The starting design is a 79-residue, three-helix minibinder that lies against acyl-coenzyme A thioesterase 13 from flowering plants (Mesangiospermae), mainly through its second helix.

Target sequence: MENARESLQLAKEESDRVSQLTFPPHRPHLDSSFYEYYALRGIRVDRVEAGYVSCTFKVPSRLIDRNGNLASGAVANLVDEMGGALVHVEGLPMNVSVDMSISYLSTAKLDDELEIVSTLLGRKGGYSGTLVIVRNKLTGELIAEGRHSLFGKHASKM

Starting binder: HMSKVEELIEEIEKILEEALEMAKKYGLPARFILLIEIYEVELEQIKKSNLSDEEKVEALKRLKKLVEFLAEEVEEAAQ

Computed backbone of the complex, before any changes:
Amino acid sequence: MENARESLQLAKEESDRVSQLTFPPHRPHLDSSFYEYYALRGIRVDRVEAGYVSCTFKVPSRLIDRNGNLASGAVANLVDEMGGALVHVEGLPMNVSVDMSISYLSTAKLDDELEIVSTLLGRKGGYSGTLVIVRNKLTGELIAEGRHSLFGKHASKM
Amino acid sequence: HMSKVEELIEEIEKILEEALEMAKKYGLPARFILLIEIYEVELEQIKKSNLSDEEKVEALKRLKKLVEFLAEEVEEAAQ
């Protein structure tokens, strides 16, 4: 009988199979990050307005969990990227994330098209607050709501 | 004779093209590529709008500032 310790370890044969996965090694100054592009690819920008960006994201098979749902970590990446991008559209430098709070309200399936809308909630000093809403584009069903706060200096004199 | 609108559009397109090339060359975070696409979409929205030429010039000047700022950040990140 396999115990929990044994279940969490890789057998030699499993370790060899994992080691044979072929990704180009990430070279920070030479290649785009595999993880960032793996998580973000499939996004398309639809509309841009002051304090507002909307995108479509078609759920790809690579981001589906074992239950056939878009993985919660993939949703978190969308909240991260859409909040960060919105702050720049508002004239701020490339900010860093301070916190994210995400409510997972329903599920998304393979090939669902999601509407992802990022809006500016407000700013105080170097902090910016964004709201990212993820909906099924066809049904309007709310999939997730994310609050994403970022920090950075304003472009000129903050 | 290029109009001011046409001049600004060409300037923005060139900056975005160069920023994209640099971001890919130096493997910059994917957010840079997303921002470039955002600004490409905003440029197209301005081009297709019913704004007067004068209003388009104002919108394009504002967009150019954002795009130049992004280009500066791309150059800094590439170092």

All structures and binding outcomes here are predictions from modeled complexes, and none is measured.

Binder Ile38 and Val41 rest on a strand surface around target Val45 and Val48. Binder Leu34, Leu35 and Tyr39 cover the target helix bearing Ala85, His88 and Val89, while binder Arg31 forms salt bridges with target Asp80 and Glu81. From the third helix, binder Phe69 and Glu73 reach the target loop at Leu92 to Met94. Each trial mutates the reference, meaning the best design so far.

Summary for Ile38Val, Tyr39Phe and Leu66Val: a large predicted setback. Without its hydroxyl, binder residue 39 no longer hydrogen-bonds to target His88 and keeps only Val89. The shorter Val38 trades target Val53 for Val89, and binder Val66 meets target Met158. The lost hydrogen bonds are a plausible cause, though the mutations are not tested separately.

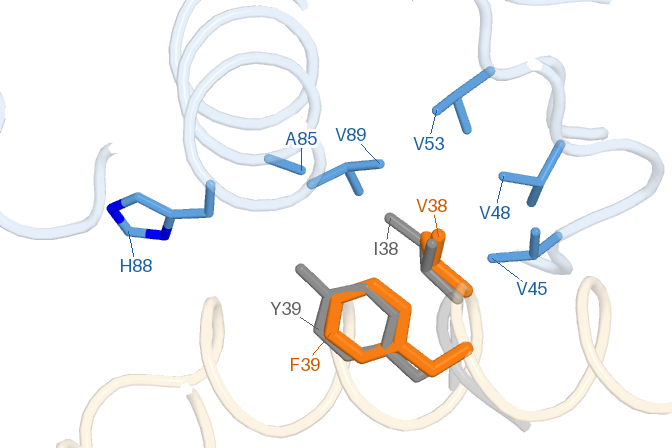
Ile38Val and Tyr39Phe near target Val45, Val48, Val53, His88 and Val89, with old side chains gray, new ones orange and target residues blue. Here and below, any dashes link polar atoms that lie close in one sampled model; the text counts only contacts that most of the models share.

Re: Arg31Gln and Leu35Pro, the binder is predicted to hold the target much more loosely. Neutral Gln31 gives up the salt bridges to target Asp80 and Glu81. Pro35 retains target His88 but loses Ala85 and Met94, and binder Ala30 also comes away from the target. Proline lacks a backbone NH, so it may disturb the binding helix as well.

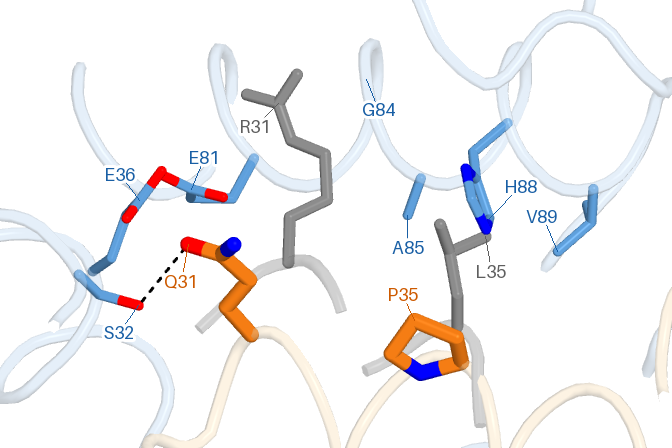
Arg31Gln and Leu35Pro with target Glu36, Glu81, Ala85 and His88.

Relative to the reference, Glu10Ala, Tyr26His and Tyr39His make the predicted interaction weaker. Binder position 10 has no steady target contact either way, and position 26 only grazes the target. The clearest change is at 39, where histidine keeps none of tyrosine's contacts with target His88 and Val89, perhaps because it cannot reach as far.

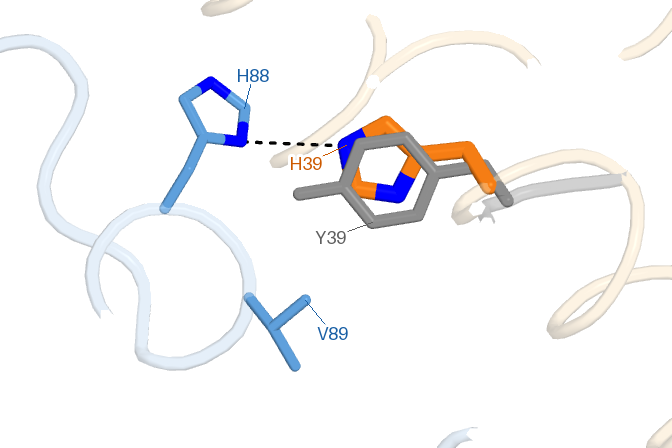
Tyr39His beside target His88 and Val89.

Summary for Ile38Val, Val41Ala and Glu73Asp: a setback in the model. Every side chain gets shorter. Binder Val38 loses target Val53, and Ala41 loses Val48. Binder Asp73 still hydrogen-bonds to target His88 but no longer reaches Pro93 or the Met94 backbone. Keeping the chemistry while cutting the length appears to leave the interface underfilled.

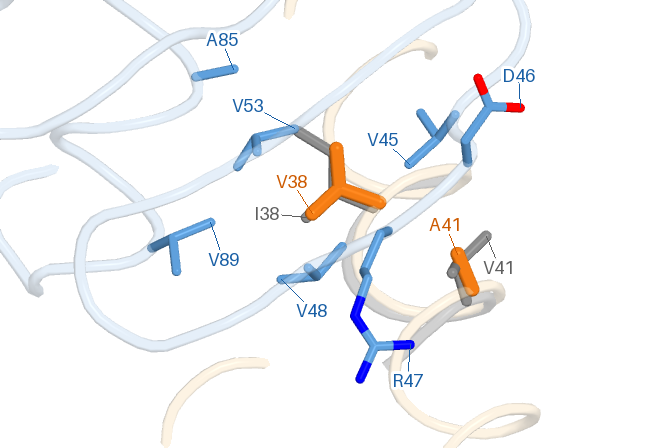
Ile38Val and Val41Ala against target Val45, Val48 and Val53.

Re: Ala30Arg, Leu34Phe and Glu73Lys, computed binding is looser. Binder Phe34 reaches a wider hydrophobic patch, including target Leu40, Ile43 and Met82. However, Arg30 puts a positive charge near target Arg41, Lys73 drops all of the glutamate's contacts, and binder Arg31 loses target Asp80. These polar costs may outweigh any gain from the ring.

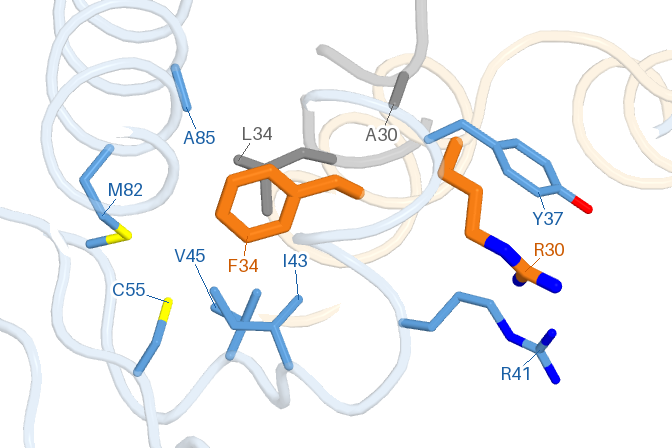
Leu34Phe and Ala30Arg among target Tyr37, Arg41, Ile43, Val45 and Met82.

Relative to the reference, Glu37Lys and Glu73Leu weaken the modeled interaction. Binder Lys37 loses the hydrogen bond to the target Val45 backbone. Leu73 still touches target His88 and Met94, but a hydrocarbon side chain cannot accept their hydrogen bonds, which suggests that simply occupying this spot is not enough.

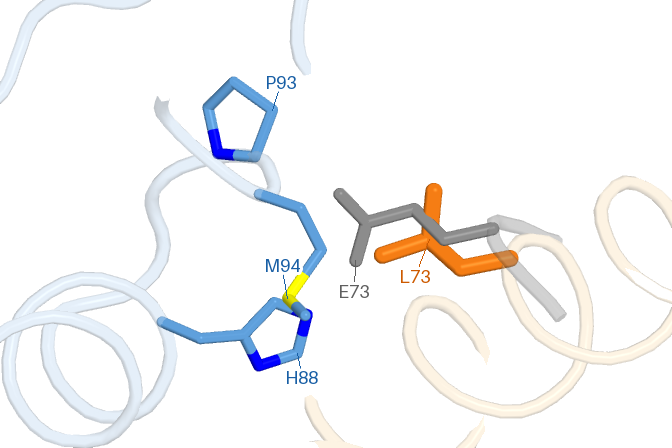
Glu73Leu next to target His88, Pro93 and Met94.

Summary for Glu37Leu, Ile38Val and Tyr39Glu: a predicted step backward. Binder Leu37 touches target Val45 without hydrogen-bonding to it, and Val38 again falls short of Val53. Glu39 bonds to the target His88 side chain but loses its backbone and Val89. Tyrosine's pairing of a ring with a hydroxyl donor seems hard to replace.

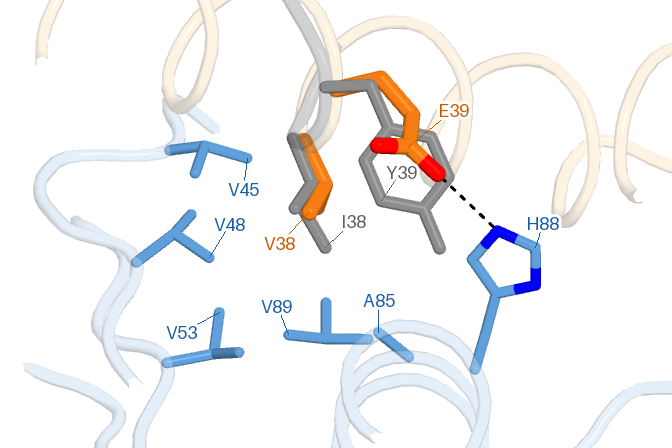
Ile38Val and Tyr39Glu with target Val45, Val53, His88 and Val89.

Re: Tyr26Asp and Gln45Ile, the model has the binder holding on far more loosely. Binder Asp26 loses the tyrosine's faint contact with target His29 and Leu30. Ile45 cannot make glutamine's hydrogen bond to the target Val48 backbone, and it leaves Arg47. Binder Ala30, Arg31 and Leu34 lose contacts too, so the disturbance seems to spread along the helix.

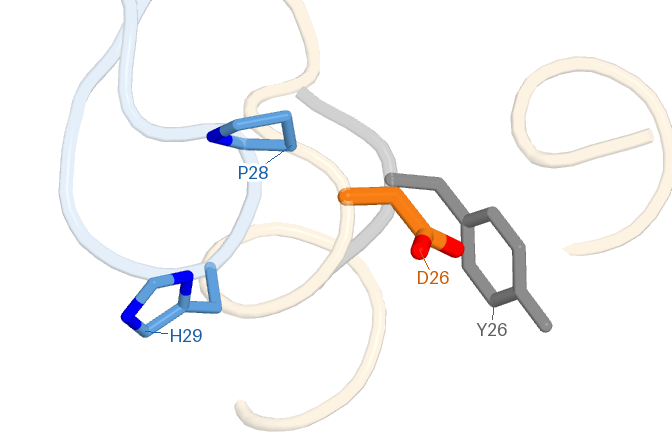
Tyr26Asp near target Pro28 and His29.

Relative to the reference, Gly27Ser, Glu37Phe and Phe69Asn make the predicted interaction stronger. Ser27, in the binder loop before the second helix, now lies against target Asp31 and forms backbone hydrogen bonds with Ser32. Phe37 and Asn69 only brush the target, giving up the Val45 hydrogen bond and the Leu92 and Pro93 contacts, respectively. The loop is the likeliest source of the gain, though it is not isolated. All three mutations carry forward.

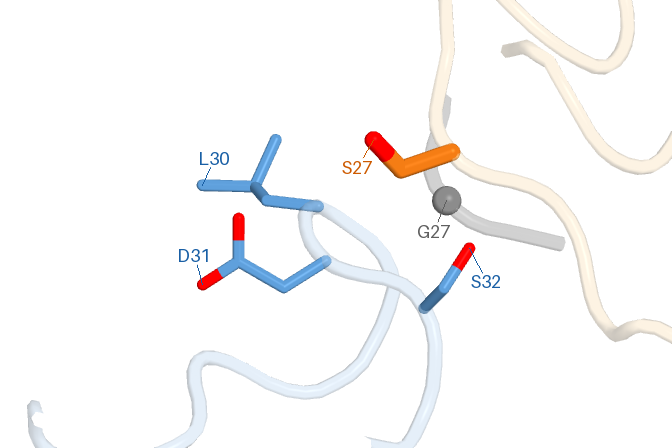
Gly27Ser alongside target Leu30, Asp31 and Ser32.

Summary for Tyr26Leu, Leu35Val and Gln45Tyr: a large computed setback. Binder residue 26 has no steady contact before or after. Val35 exchanges target Met94 for Val89, while Tyr45 keeps the bond to the target Val48 backbone but leaves Arg47. The whole binder shifts and loses contacts at its Ser27, Ala30 and Arg31. A β-branched valine may seat this helix less well than leucine.

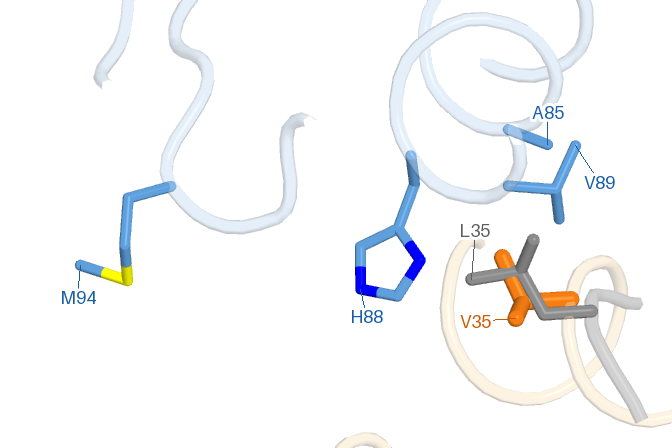
Leu35Val among target Ala85, His88, Val89 and Met94.

Re: Pro29Asn and Ile38Leu, predicted binding is much looser. The contacts don't explain it: binder Asn29 gains a hydrogen bond to target Glu36, and Leu38 keeps isoleucine's partners while adding target Ala85. Losing proline's rigidity in the binder loop, or changing the branching at 38, could carry a cost.

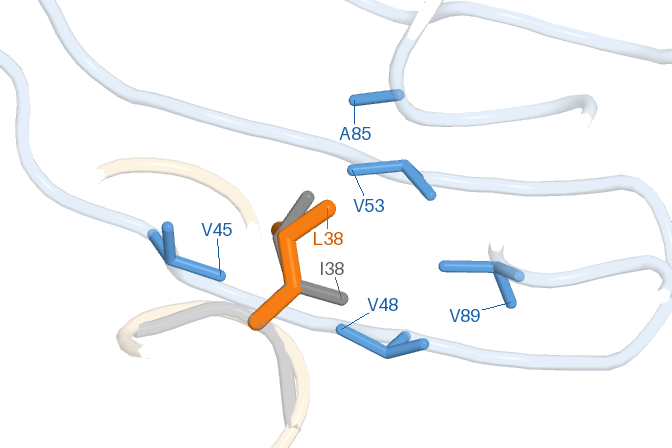
Ile38Leu with target Val45, Val48, Val53, Ala85 and Val89, the old binder laid onto the new pose.

Relative to the reference, Ala30Asp, Glu42Tyr and Asn69Met strengthen the modeled interaction. Binder Asp30 gives up target Glu36 but forms a salt bridge with Arg41, the residue that an arginine here faced with like charge. Tyr42 stays on target Val48, and flexible Met69 settles along target His88, Gly91, Leu92 and Pro93. Charge pairing and fuller packing may both help, even though binder Arg31 loses target Asp80. This becomes the reference.

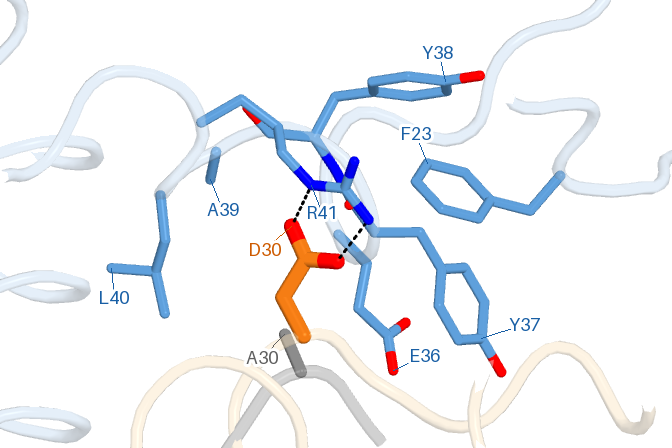
Ala30Asp near target Tyr37, Leu40 and Arg41.

Summary for Glu17Ala, Leu34Phe and Tyr39His: a predicted setback. Binder position 17 has no steady contact in either form. Phe34 again spreads into the hydrophobic patch around target Ile43 and Met82, but His39 loses the hydrogen bonds to target His88 and Val89, and binder Ile38 slips off Val53. Since Phe34 has again come with a loss of hydrogen bonds elsewhere, its own effect is unclear.

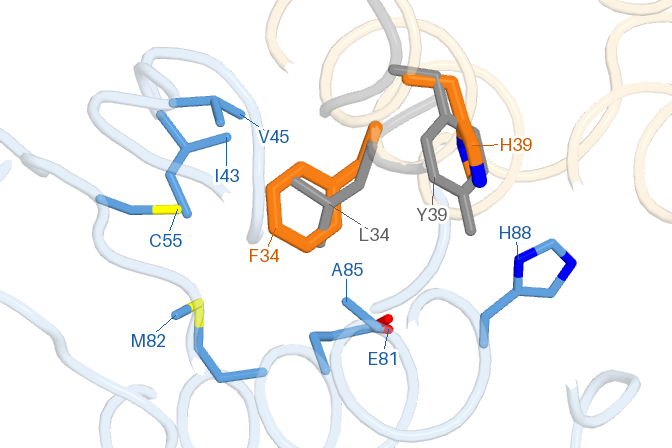
Leu34Phe and Tyr39His with target Ile43, Val45, Met82, Ala85 and His88.

Re: Ser3Thr and Glu13Phe, the binder is predicted to hold the target more tightly. Neither position, one near the binder's N-terminus and the other in its first helix, touches the target steadily before or after, so the contacts offer no explanation. Both mutations are kept.

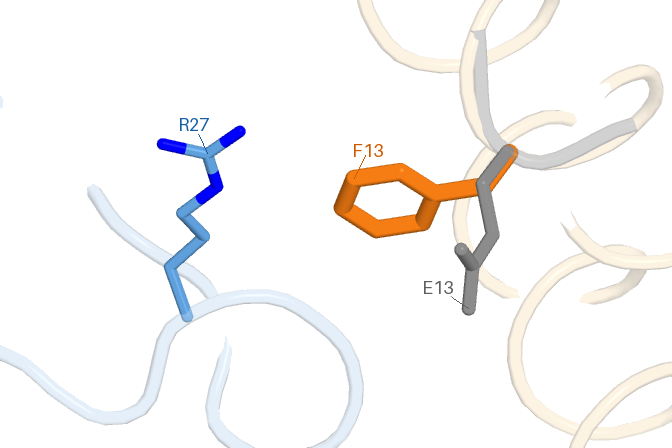
Glu13Phe and target Arg27, the old binder laid onto the new pose.

Relative to the reference, Glu17Ile, Ile38Lys and Val41Arg make the predicted interaction far weaker. The model finds no reliable placement for this variant, so its contacts cannot be read. Binder Glu17 only skims target His26 in the reference, but Ile38 and Val41 cover the target's strand valines. Long, charged side chains are probably a poor match for that greasy surface.

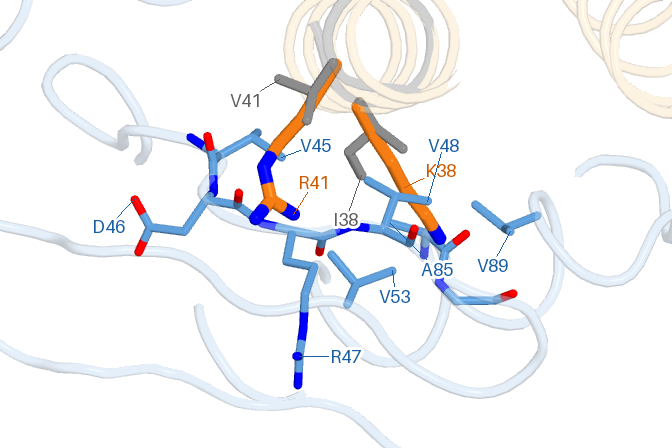
Val41Arg and Ile38Lys by target Val45, Arg47, Val48 and Val53, the variant laid onto the earlier design's pose.

Summary for Ile38Leu, Gln45Leu and Met69Phe: a large setback in the model. Again, no trustworthy binding arrangement emerges. Leucine at binder position 45 cannot supply the side-chain hydrogen bond to target Val48, and the other mutations reshape the surfaces facing the target's strand valines and Leu92 loop. The starting design accommodates Phe69, so that residue alone is an unconvincing culprit.

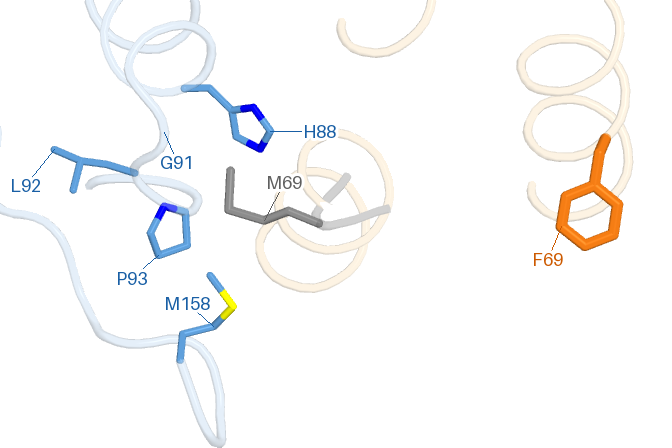
Met69Phe by target His88, Gly91, Leu92 and Pro93, the variant laid onto the earlier design's pose.

Re: Leu20Asn, Arg31Tyr and Ile38Leu, computed binding is looser. Binder Asn20 loses leucine's contact with target His26. Tyr31 hydrogen-bonds to the target Gly84 backbone but cannot keep the Glu81 salt bridge, and Leu38 adds target Val89. The binder shifts, and its Tyr39 loses the bond to the Val89 backbone. The new contacts apparently do not repay these losses.

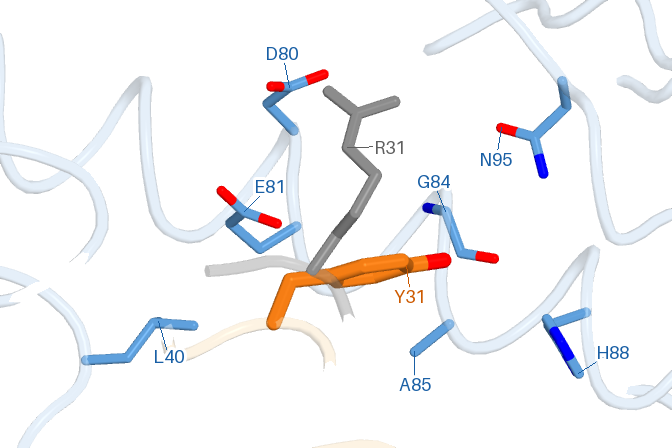
Arg31Tyr among target Asp80, Glu81, Gly84 and Ala85.

Relative to the reference, Leu35Val, Glu40Arg and Arg62Lys weaken the predicted interaction. Binder Val35 keeps leucine's partners, Arg40 gains a salt bridge with target Glu14, and position 62 stays clear of the target. Yet the binder moves, as in the earlier Val35 variant, and its Tyr39 loses the target Val89 hydrogen bond. Altered seating may matter more than the added charge pair.

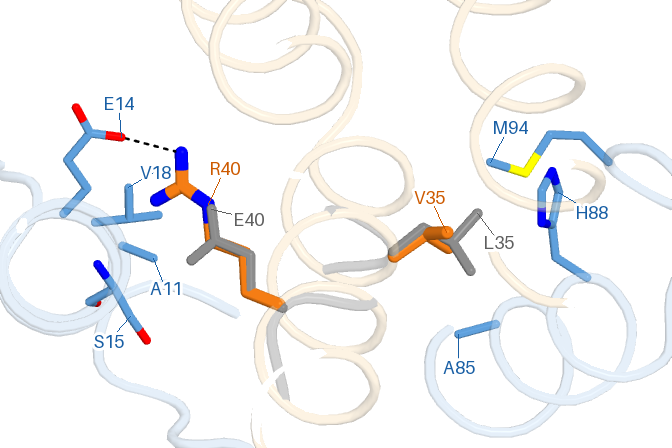
Leu35Val and Glu40Arg with target Glu14, Ala85, His88 and Met94, the old binder laid onto the new pose.

The best design overall comes from the Ser3Thr and Glu13Phe trial, and also carries Gly27Ser, Ala30Asp, Glu37Phe, Glu42Tyr and Met69 in place of the original phenylalanine. It is predicted to bind far better than the start, with a confidently modeled interface.

Final binder: HMTKVEELIEEIFKILEEALEMAKKYSLPDRFILLIFIYEVYLEQIKKSNLSDEEKVEALKRLKKLVEMLAEEVEEAAQ

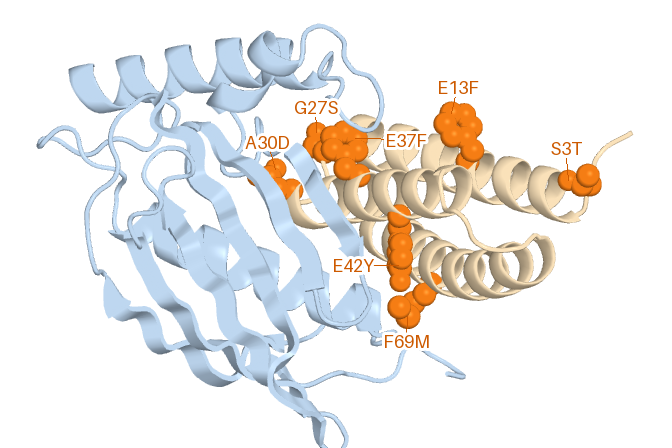
The whole final complex, with the target pale blue, the binder pale orange and side chains that differ from the start as orange spheres.

Because the mutations come in groups, the lessons rest on patterns across trials. The predictions favor a hydrophobic face on the binder's second helix: Ile38 and Val41 on the target's strand valines, and Leu34 and Leu35 around target Ala85. Around that core, they favor polar groups with enough reach: binder Tyr39 for target His88 and Val89, Glu73 for His88 and the Met94 backbone, Gln45 for the Val48 backbone, and positively charged Arg31 for Glu81.

The edges allow more change. The predictions favor designs with binder Ser27, Met69 along the target's Leu92 loop, and Asp30 near target Tyr38 to Leu40, although the final model shows neither the Ser27 contacts nor the Arg41 salt bridge. They disfavor charges on the valine patch, a positive residue facing target Arg41, proline within the binding helix, and shortening or stripping the hydrogen-bonding side chains. Even conservative swaps at binder Leu35 and Ile38 appear only in designs predicted to bind more weakly.